Biochemist: The target is the C-type lectin domain of bovine mannose-binding protein C.

Target sequence: VGKKAFFTNGKKMPFNEVKTLCAQFQGRVATPMNAEENRALKDLVTEEAFLGITDQETEGKFVDLTGKGVTYQNWNDGEPNNASPGEHCVTLLSDGTWNDIACSASFLTVCE

Starting antibody Fv: VH: EVQLVQSGAEVKKPGSSVKVSCKASGGNFRYLEISWVRQAPGQGLEWMGGIILLFGTINYAQKFQGRVTITADESTSTAYMELSSLRSEDTAVYYCARDPERFAVIGDDEASWGQGTLVTVSS VL: NFMLTQPHSVSESPGKTVTISCTRSSGSIGSSYVYWYQQRPGSAPTTVIYRNSTRQSGVPDRFSGSIDSSSNSASLTISGLKTEDEADYYCQSLDSSTEAEVFGGGTKLTVL

Backbone model:
Amino acid sequence: VGKKAFFTNGKKMPFNEVKTLCAQFQGRVATPMNAEENRALKDLVTEEAFLGITDQETEGKFVDLTGKGVTYQNWNDGEPNNASPGEHCVTLLSDGTWNDIACSASFLTVCE
Amino acid sequence: EVQLVQSGAEVKKPGSSVKVSCKASGGNFRYLEISWVRQAPGQGLEWMGGIILLFGTINYAQKFQGRVTITADESTSTAYMELSSLRSEDTAVYYCARDPERFAVIGDDEASWGQGTLVTVSS
Amino acid sequence: NFMLTQPHSVSESPGKTVTISCTRSSGSIGSSYVYWYQQRPGSAPTTVIYRNSTRQSGVPDRFSGSIDSSSNSASLTISGLKTEDEADYYCQSLDSSTEAEVFGGGTKLTVL
């Protein structure tokens, strides 16, 4: 929380490519752990961006990229709806709320 | 809380070069985007170029392409701007600035300016 | 490849509100963040607003920034105008196609 840094290169790509790019900078896909971090991410990005949160291992159970359950959440109204198979990834919307989405769609890269 | 301290004023002859330094403190230098901006007497602000340490990228304004070189030294947390083939119209105050465009550092000030370095080019 | 156009000067009486505009010539004002800088005579610029509307630490809350997509412009608004607000004000935004920072021409604020 203290000196955590988020950064973006402005490129949009599918989630697996986002993960790979963030790893190249010896980081990981950005994962806000509290409201302050979520606000910083919202303010940093100008477009919808992937977060490092998925339910790829267990549908309906969203975890960070270390496999831990997320305690801070900021879902958009009605999300995650768990109604669409294949929506295993999470994006940050322009208003700072979260949406579940297909990992194959392309969204902005943001790393930490 | 990032602070930028620049090198002192310089007097140069036409055709020579100047190298201005910008030492950063109070943050992680690797996560900084440092821009160079100049201001001729009585004029507005003019971007010259910038460096993003983490990405290893350097961008130059088209007007200065070929004359400006921006570098950095992580071990001293210092960025440099060198302007070559100086002309009288290069007389200006040269600023470095921390640009938070691509980075958000939790709990820190988001933008900073150096104090400026006057470069006077006269014969 | 865009320009940011500011009025050359504005003036207003102490206690009143002034708005300084910053109009983008092409592409959307919302595609990159707008920054606002204050420069008093003989001094380095200081940042007033970053990322469209966030005040830099130590800046009074009577300073505010906003974006108007319909006029393709940003605005710096200073309410409760004080004589110490007399300065040059610059807007700035990133041209993502060239990775170049673009500055407006500056606005001289006179407090009468």

Structural biologist: Every structure and effect here comes from a computer prediction, with nothing measured in a lab.

Biochemist: Numbering each chain sequentially, with H: for heavy, L: for light and no prefix for the target, what does H:A104S do?

Structural biologist: H:A104, in CDR-H3, forms a backbone-to-backbone hydrogen bond with F6 and rests against L44. With serine, predicted binding is weaker. No reliable pose emerges, so any penalty for placing a hydroxyl near these hydrophobic residues is conjecture.

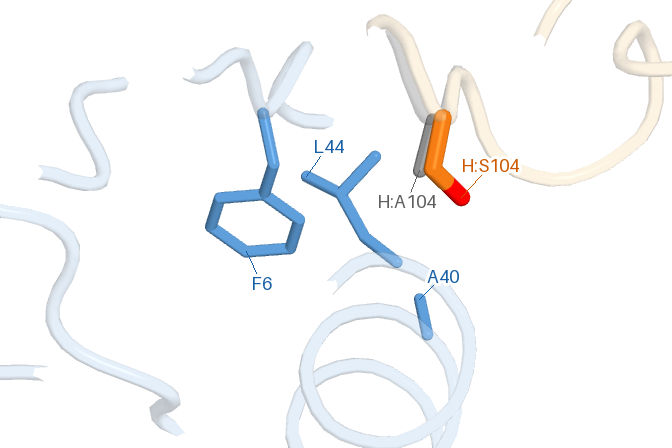
H:A104S beside F6, A40 and L44, with the old side chain gray, the new one orange and target residues blue. In every panel, a dashed line is a polar contact in that particular model; the description keeps to bonds found in a majority of the models.

Biochemist: What about L:S31G?

Structural biologist: L:S31, in CDR-L1, only grazes T46. The substitution is predicted to be harmless but brings no gain, so it is not kept. Glycine makes no lasting contact, while H:L54 picks up F25.

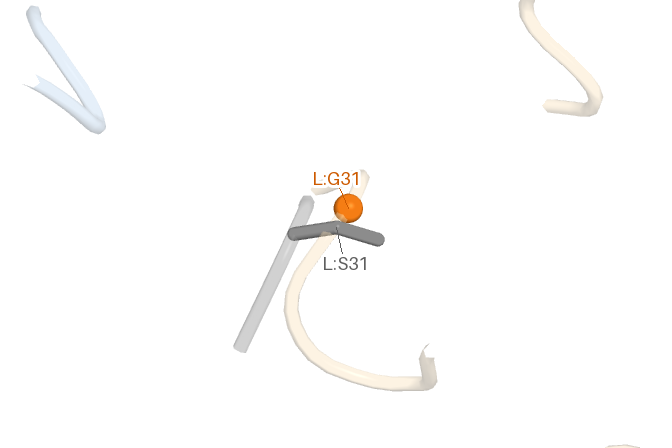
L:S31G, with no target residue near enough to draw.

Biochemist: And H:P100L, in CDR-H3?

Structural biologist: H:P100 just brushes L44. Leucine is predicted to strengthen binding, making this the best design so far. It has no consistent target contact, so contacts don't explain the gain; removing proline's backbone constraint may let the loop settle differently.

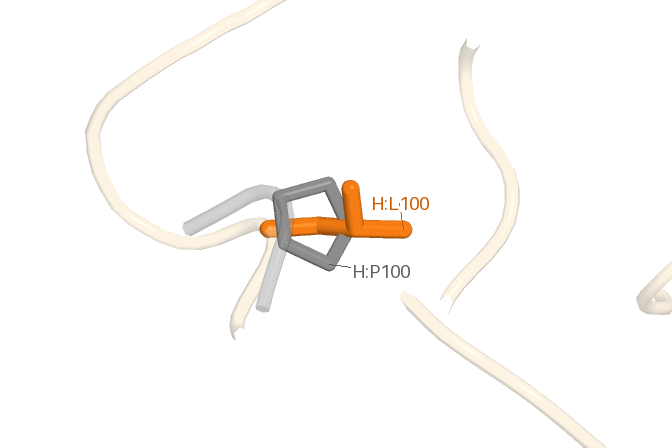
H:P100L, with no target residue near enough to draw.

Biochemist: How does H:A104S fare on that background?

Structural biologist: Alanine again bonds to F6 and touches L44. Predicted binding is much weaker with serine. Both contacts survive, but H:F55 loses T8 and N9, suggesting a shift that spreads to CDR-H2.

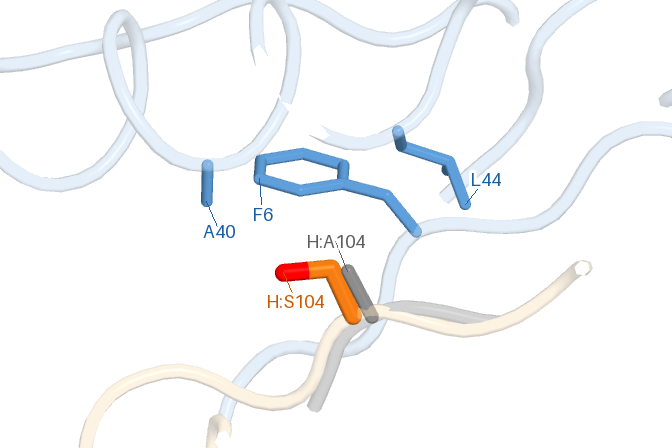
H:A104S with F6, A40 and L44.

Biochemist: What happens next door, with H:F103Y?

Structural biologist: H:F103 lies against F7, on a target strand. Tyrosine is predicted to destabilize the complex severely. There is no dependable pose to inspect, but the site may not accommodate the hydroxyl's added length or polarity.

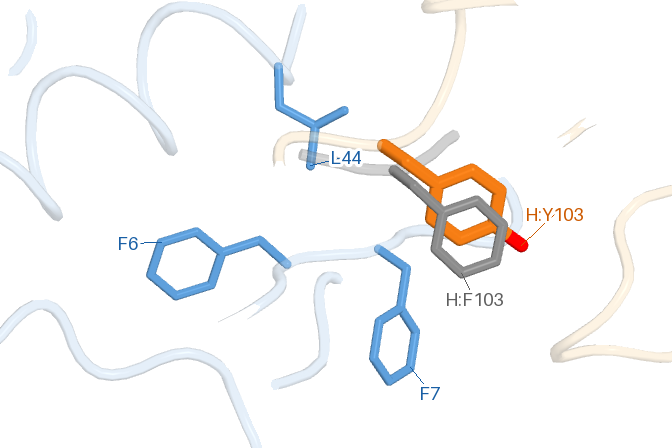
H:F103Y with F6, F7 and L44.

Biochemist: And the trial of H:F55M, in CDR-H2?

Structural biologist: H:F55 nestles against F7, T8, N9 and F25. Methionine is predicted to weaken binding. It reaches the same residues, and H:I106 adds G2, but a flexible chain probably fills this patch less well than a flat, rigid ring.

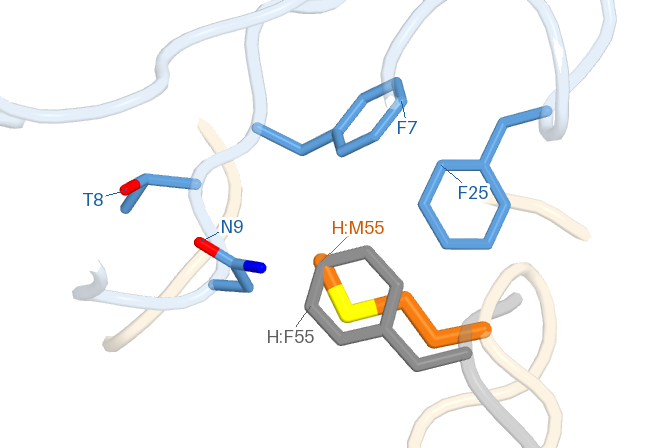
H:F55M among F7, T8, N9 and F25.

Biochemist: Back in CDR-H3, what does H:G107Y do?

Structural biologist: H:G107 hydrogen-bonds to K3 through its backbone. This substitution is predicted to be harmful. Tyrosine touches G2 and E36 instead, and H:V105 gains A5, but H:R102 loses its backbone bond to T8, while L:Y33 loses its D43 packing and V45 bond. Making room for the ring may displace the binder.

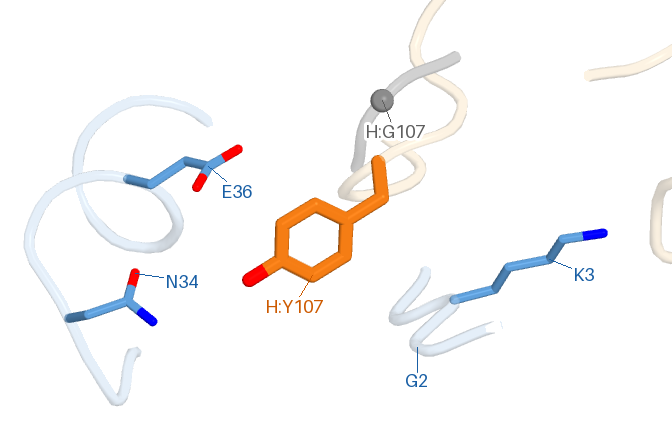
H:G107Y with G2, K3, N34 and E36.

Biochemist: What about H:I106W?

Structural biologist: H:I106 pairs its backbone with that of K4 and sits against K4, F6 and E37, between a loop, a strand and a helix. Predicted binding is far weaker with tryptophan. Its pose is uncertain, though the indole may simply be too large for that space.

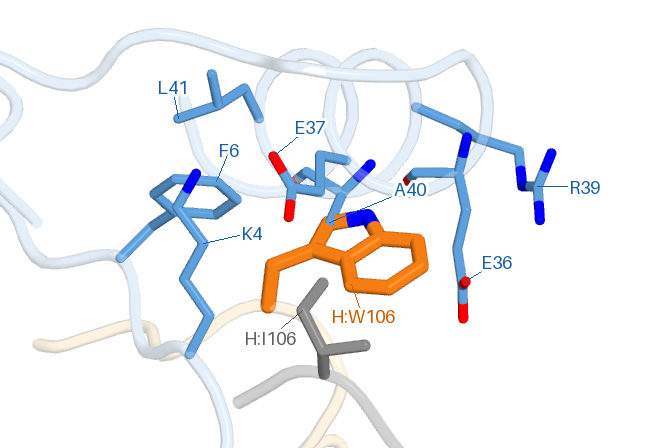
H:I106W laid onto the earlier design's pose, with K4, F6, E36, E37, R39, A40 and L41.

Biochemist: And H:F103I?

Structural biologist: The phenylalanine's partner is F7, as before. Isoleucine is predicted to stabilize the complex greatly, and it joins H:P100L in the best design so far. It also touches F7, so the partner is unchanged. Together with the tyrosine result, this suggests that a smaller, branched hydrophobic side chain fits more comfortably than a ring.

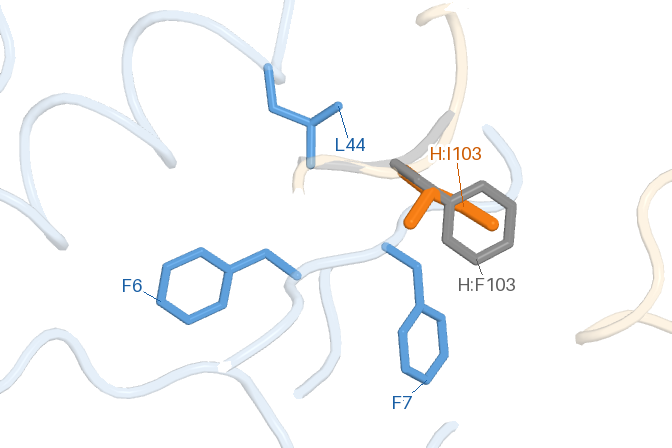
H:F103I with F6, F7 and L44.

Biochemist: With H:I103 beside it, what does H:A104S do?

Structural biologist: Alanine still has its F6 backbone bond and L44 contact. This time predicted binding is about the same, and alanine stays. Serine preserves both interactions, although H:I106 loses E37. Its cost seems to depend on context, and the neighbouring isoleucine may leave the loop more room to adjust.

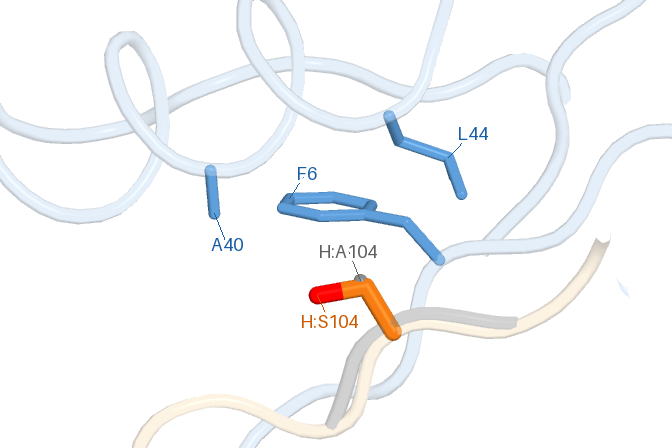
H:A104S with F6, A40 and L44.

Biochemist: How about H:R102Q?

Structural biologist: H:R102, in CDR-H3, leans on T8, and their backbones share a hydrogen bond. Glutamine is predicted to be harmless, with no advantage, so arginine remains. The backbone pairing persists, and another hydrogen bond to T8's backbone replaces the packing. The positive charge therefore looks dispensable.

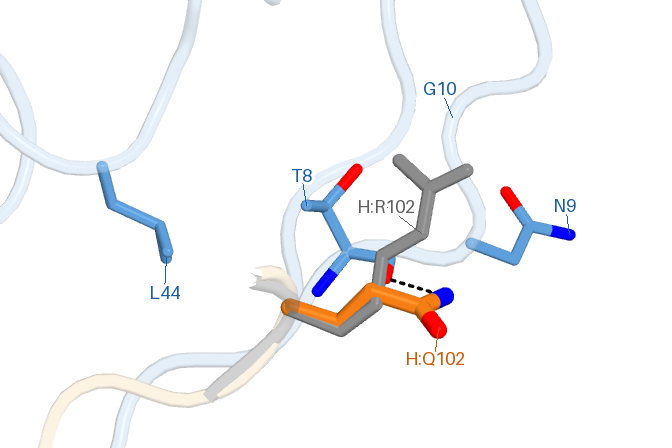
H:R102Q with T8, N9, G10 and L44.

Biochemist: And L:R51K, in CDR-L2?

Structural biologist: L:R51 makes only glancing contact with D43 and L44, at the end of a helix. Predicted binding is essentially unchanged, and lysine is not carried forward. It hydrogen-bonds to the D43 backbone, perhaps gaining little over the bonds both would make with water.

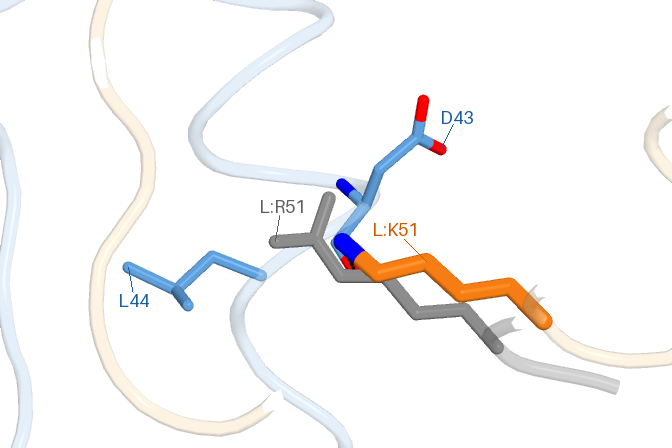
L:R51K with D43 and L44.

Biochemist: What does H:I106P do?

Structural biologist: H:I106 now touches K4, F6, E36 and E37, and still pairs with K4's backbone. Proline is predicted to weaken binding. It contacts F6, E36, E37 and A40, but the K4 bond is gone, plausibly because proline has no amide hydrogen to donate. H:F55 also loses T8 and N9, and H:I103 loses F7. New contacts from H:V105, L:Y33 and L:R51 apparently cannot compensate.

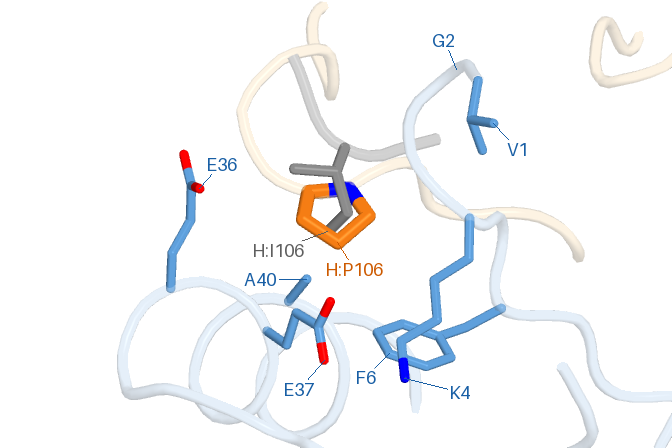
H:I106P with V1, G2, K4, F6, E36, E37 and A40.

Biochemist: And L:Y33H, in CDR-L1?

Structural biologist: L:Y33 hydrogen-bonds to the backbones of D43 and V45 and lies against D43, L44 and T46. Predicted binding is stronger with histidine, which is kept. It bonds to the backbones of D43 and L44 and still touches L44 and T46, while L:R51 settles against D43. The smaller polar ring may better match the backbone groups exposed where the helix ends.

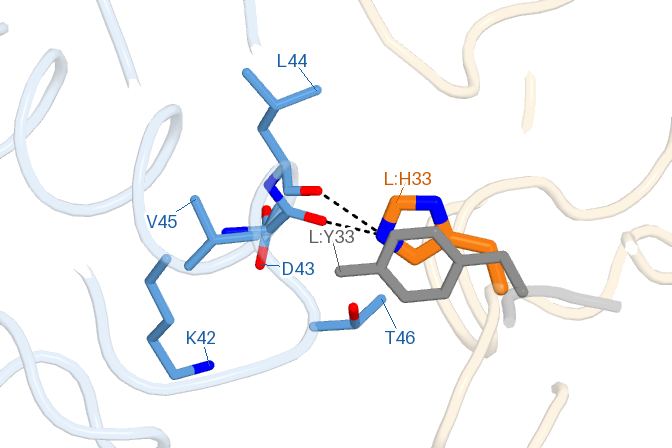
L:Y33H with K42, D43, L44, V45 and T46.

Biochemist: Which design ranks highest overall?

Structural biologist: The one combining H:P100L/H:F103I/L:Y33H. Its predicted binding is much stronger than the starting design's, and its interface is modelled with confidence.

Its sequence: VH: EVQLVQSGAEVKKPGSSVKVSCKASGGNFRYLEISWVRQAPGQGLEWMGGIILLFGTINYAQKFQGRVTITADESTSTAYMELSSLRSEDTAVYYCARDLERIAVIGDDEASWGQGTLVTVSS VL: NFMLTQPHSVSESPGKTVTISCTRSSGSIGSSHVYWYQQRPGSAPTTVIYRNSTRQSGVPDRFSGSIDSSSNSASLTISGLKTEDEADYYCQSLDSSTEAEVFGGGTKLTVL

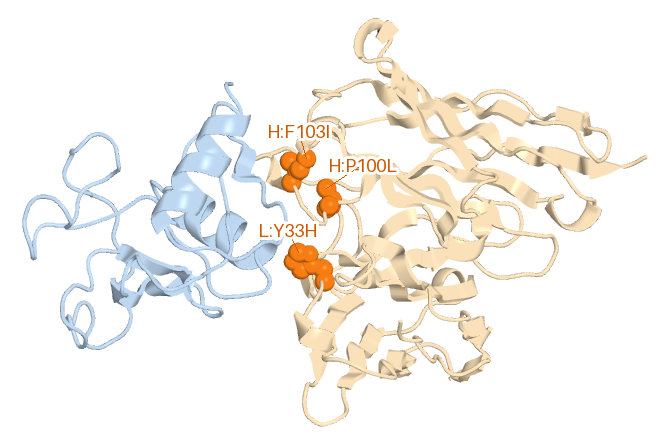
The whole final complex, with the target pale blue, the binder pale orange and H:P100L/H:F103I/L:Y33H as orange spheres.

Biochemist: So what does this target want from a binder?

Structural biologist: The predictions favor a CDR-H3 that runs along the target's strand, with the backbones of H:R102, H:A104 and H:I106 bonding to T8, F6 and K4, respectively. Modestly sized hydrophobic side chains suit this stretch: H:I103 against F7, H:A104 against L44, and H:I106 between F6 and the helix carrying E36 and E37. Leucine is preferred to proline at H:100, though contacts don't show why.

Around that core, they favor an aromatic ring at H:55, against F7 and F25, and a compact hydrogen-bonding ring at L:33, facing the backbones of D43 and L44. H:102, L:31 and L:51 each tolerate the one alternative tried.

They disfavor large rings at H:103, H:106 and H:107, proline at H:106 and methionine at H:55. Serine at H:104 is tolerated only alongside H:I103 in these trials, so alanine is the safer choice for predicted binding.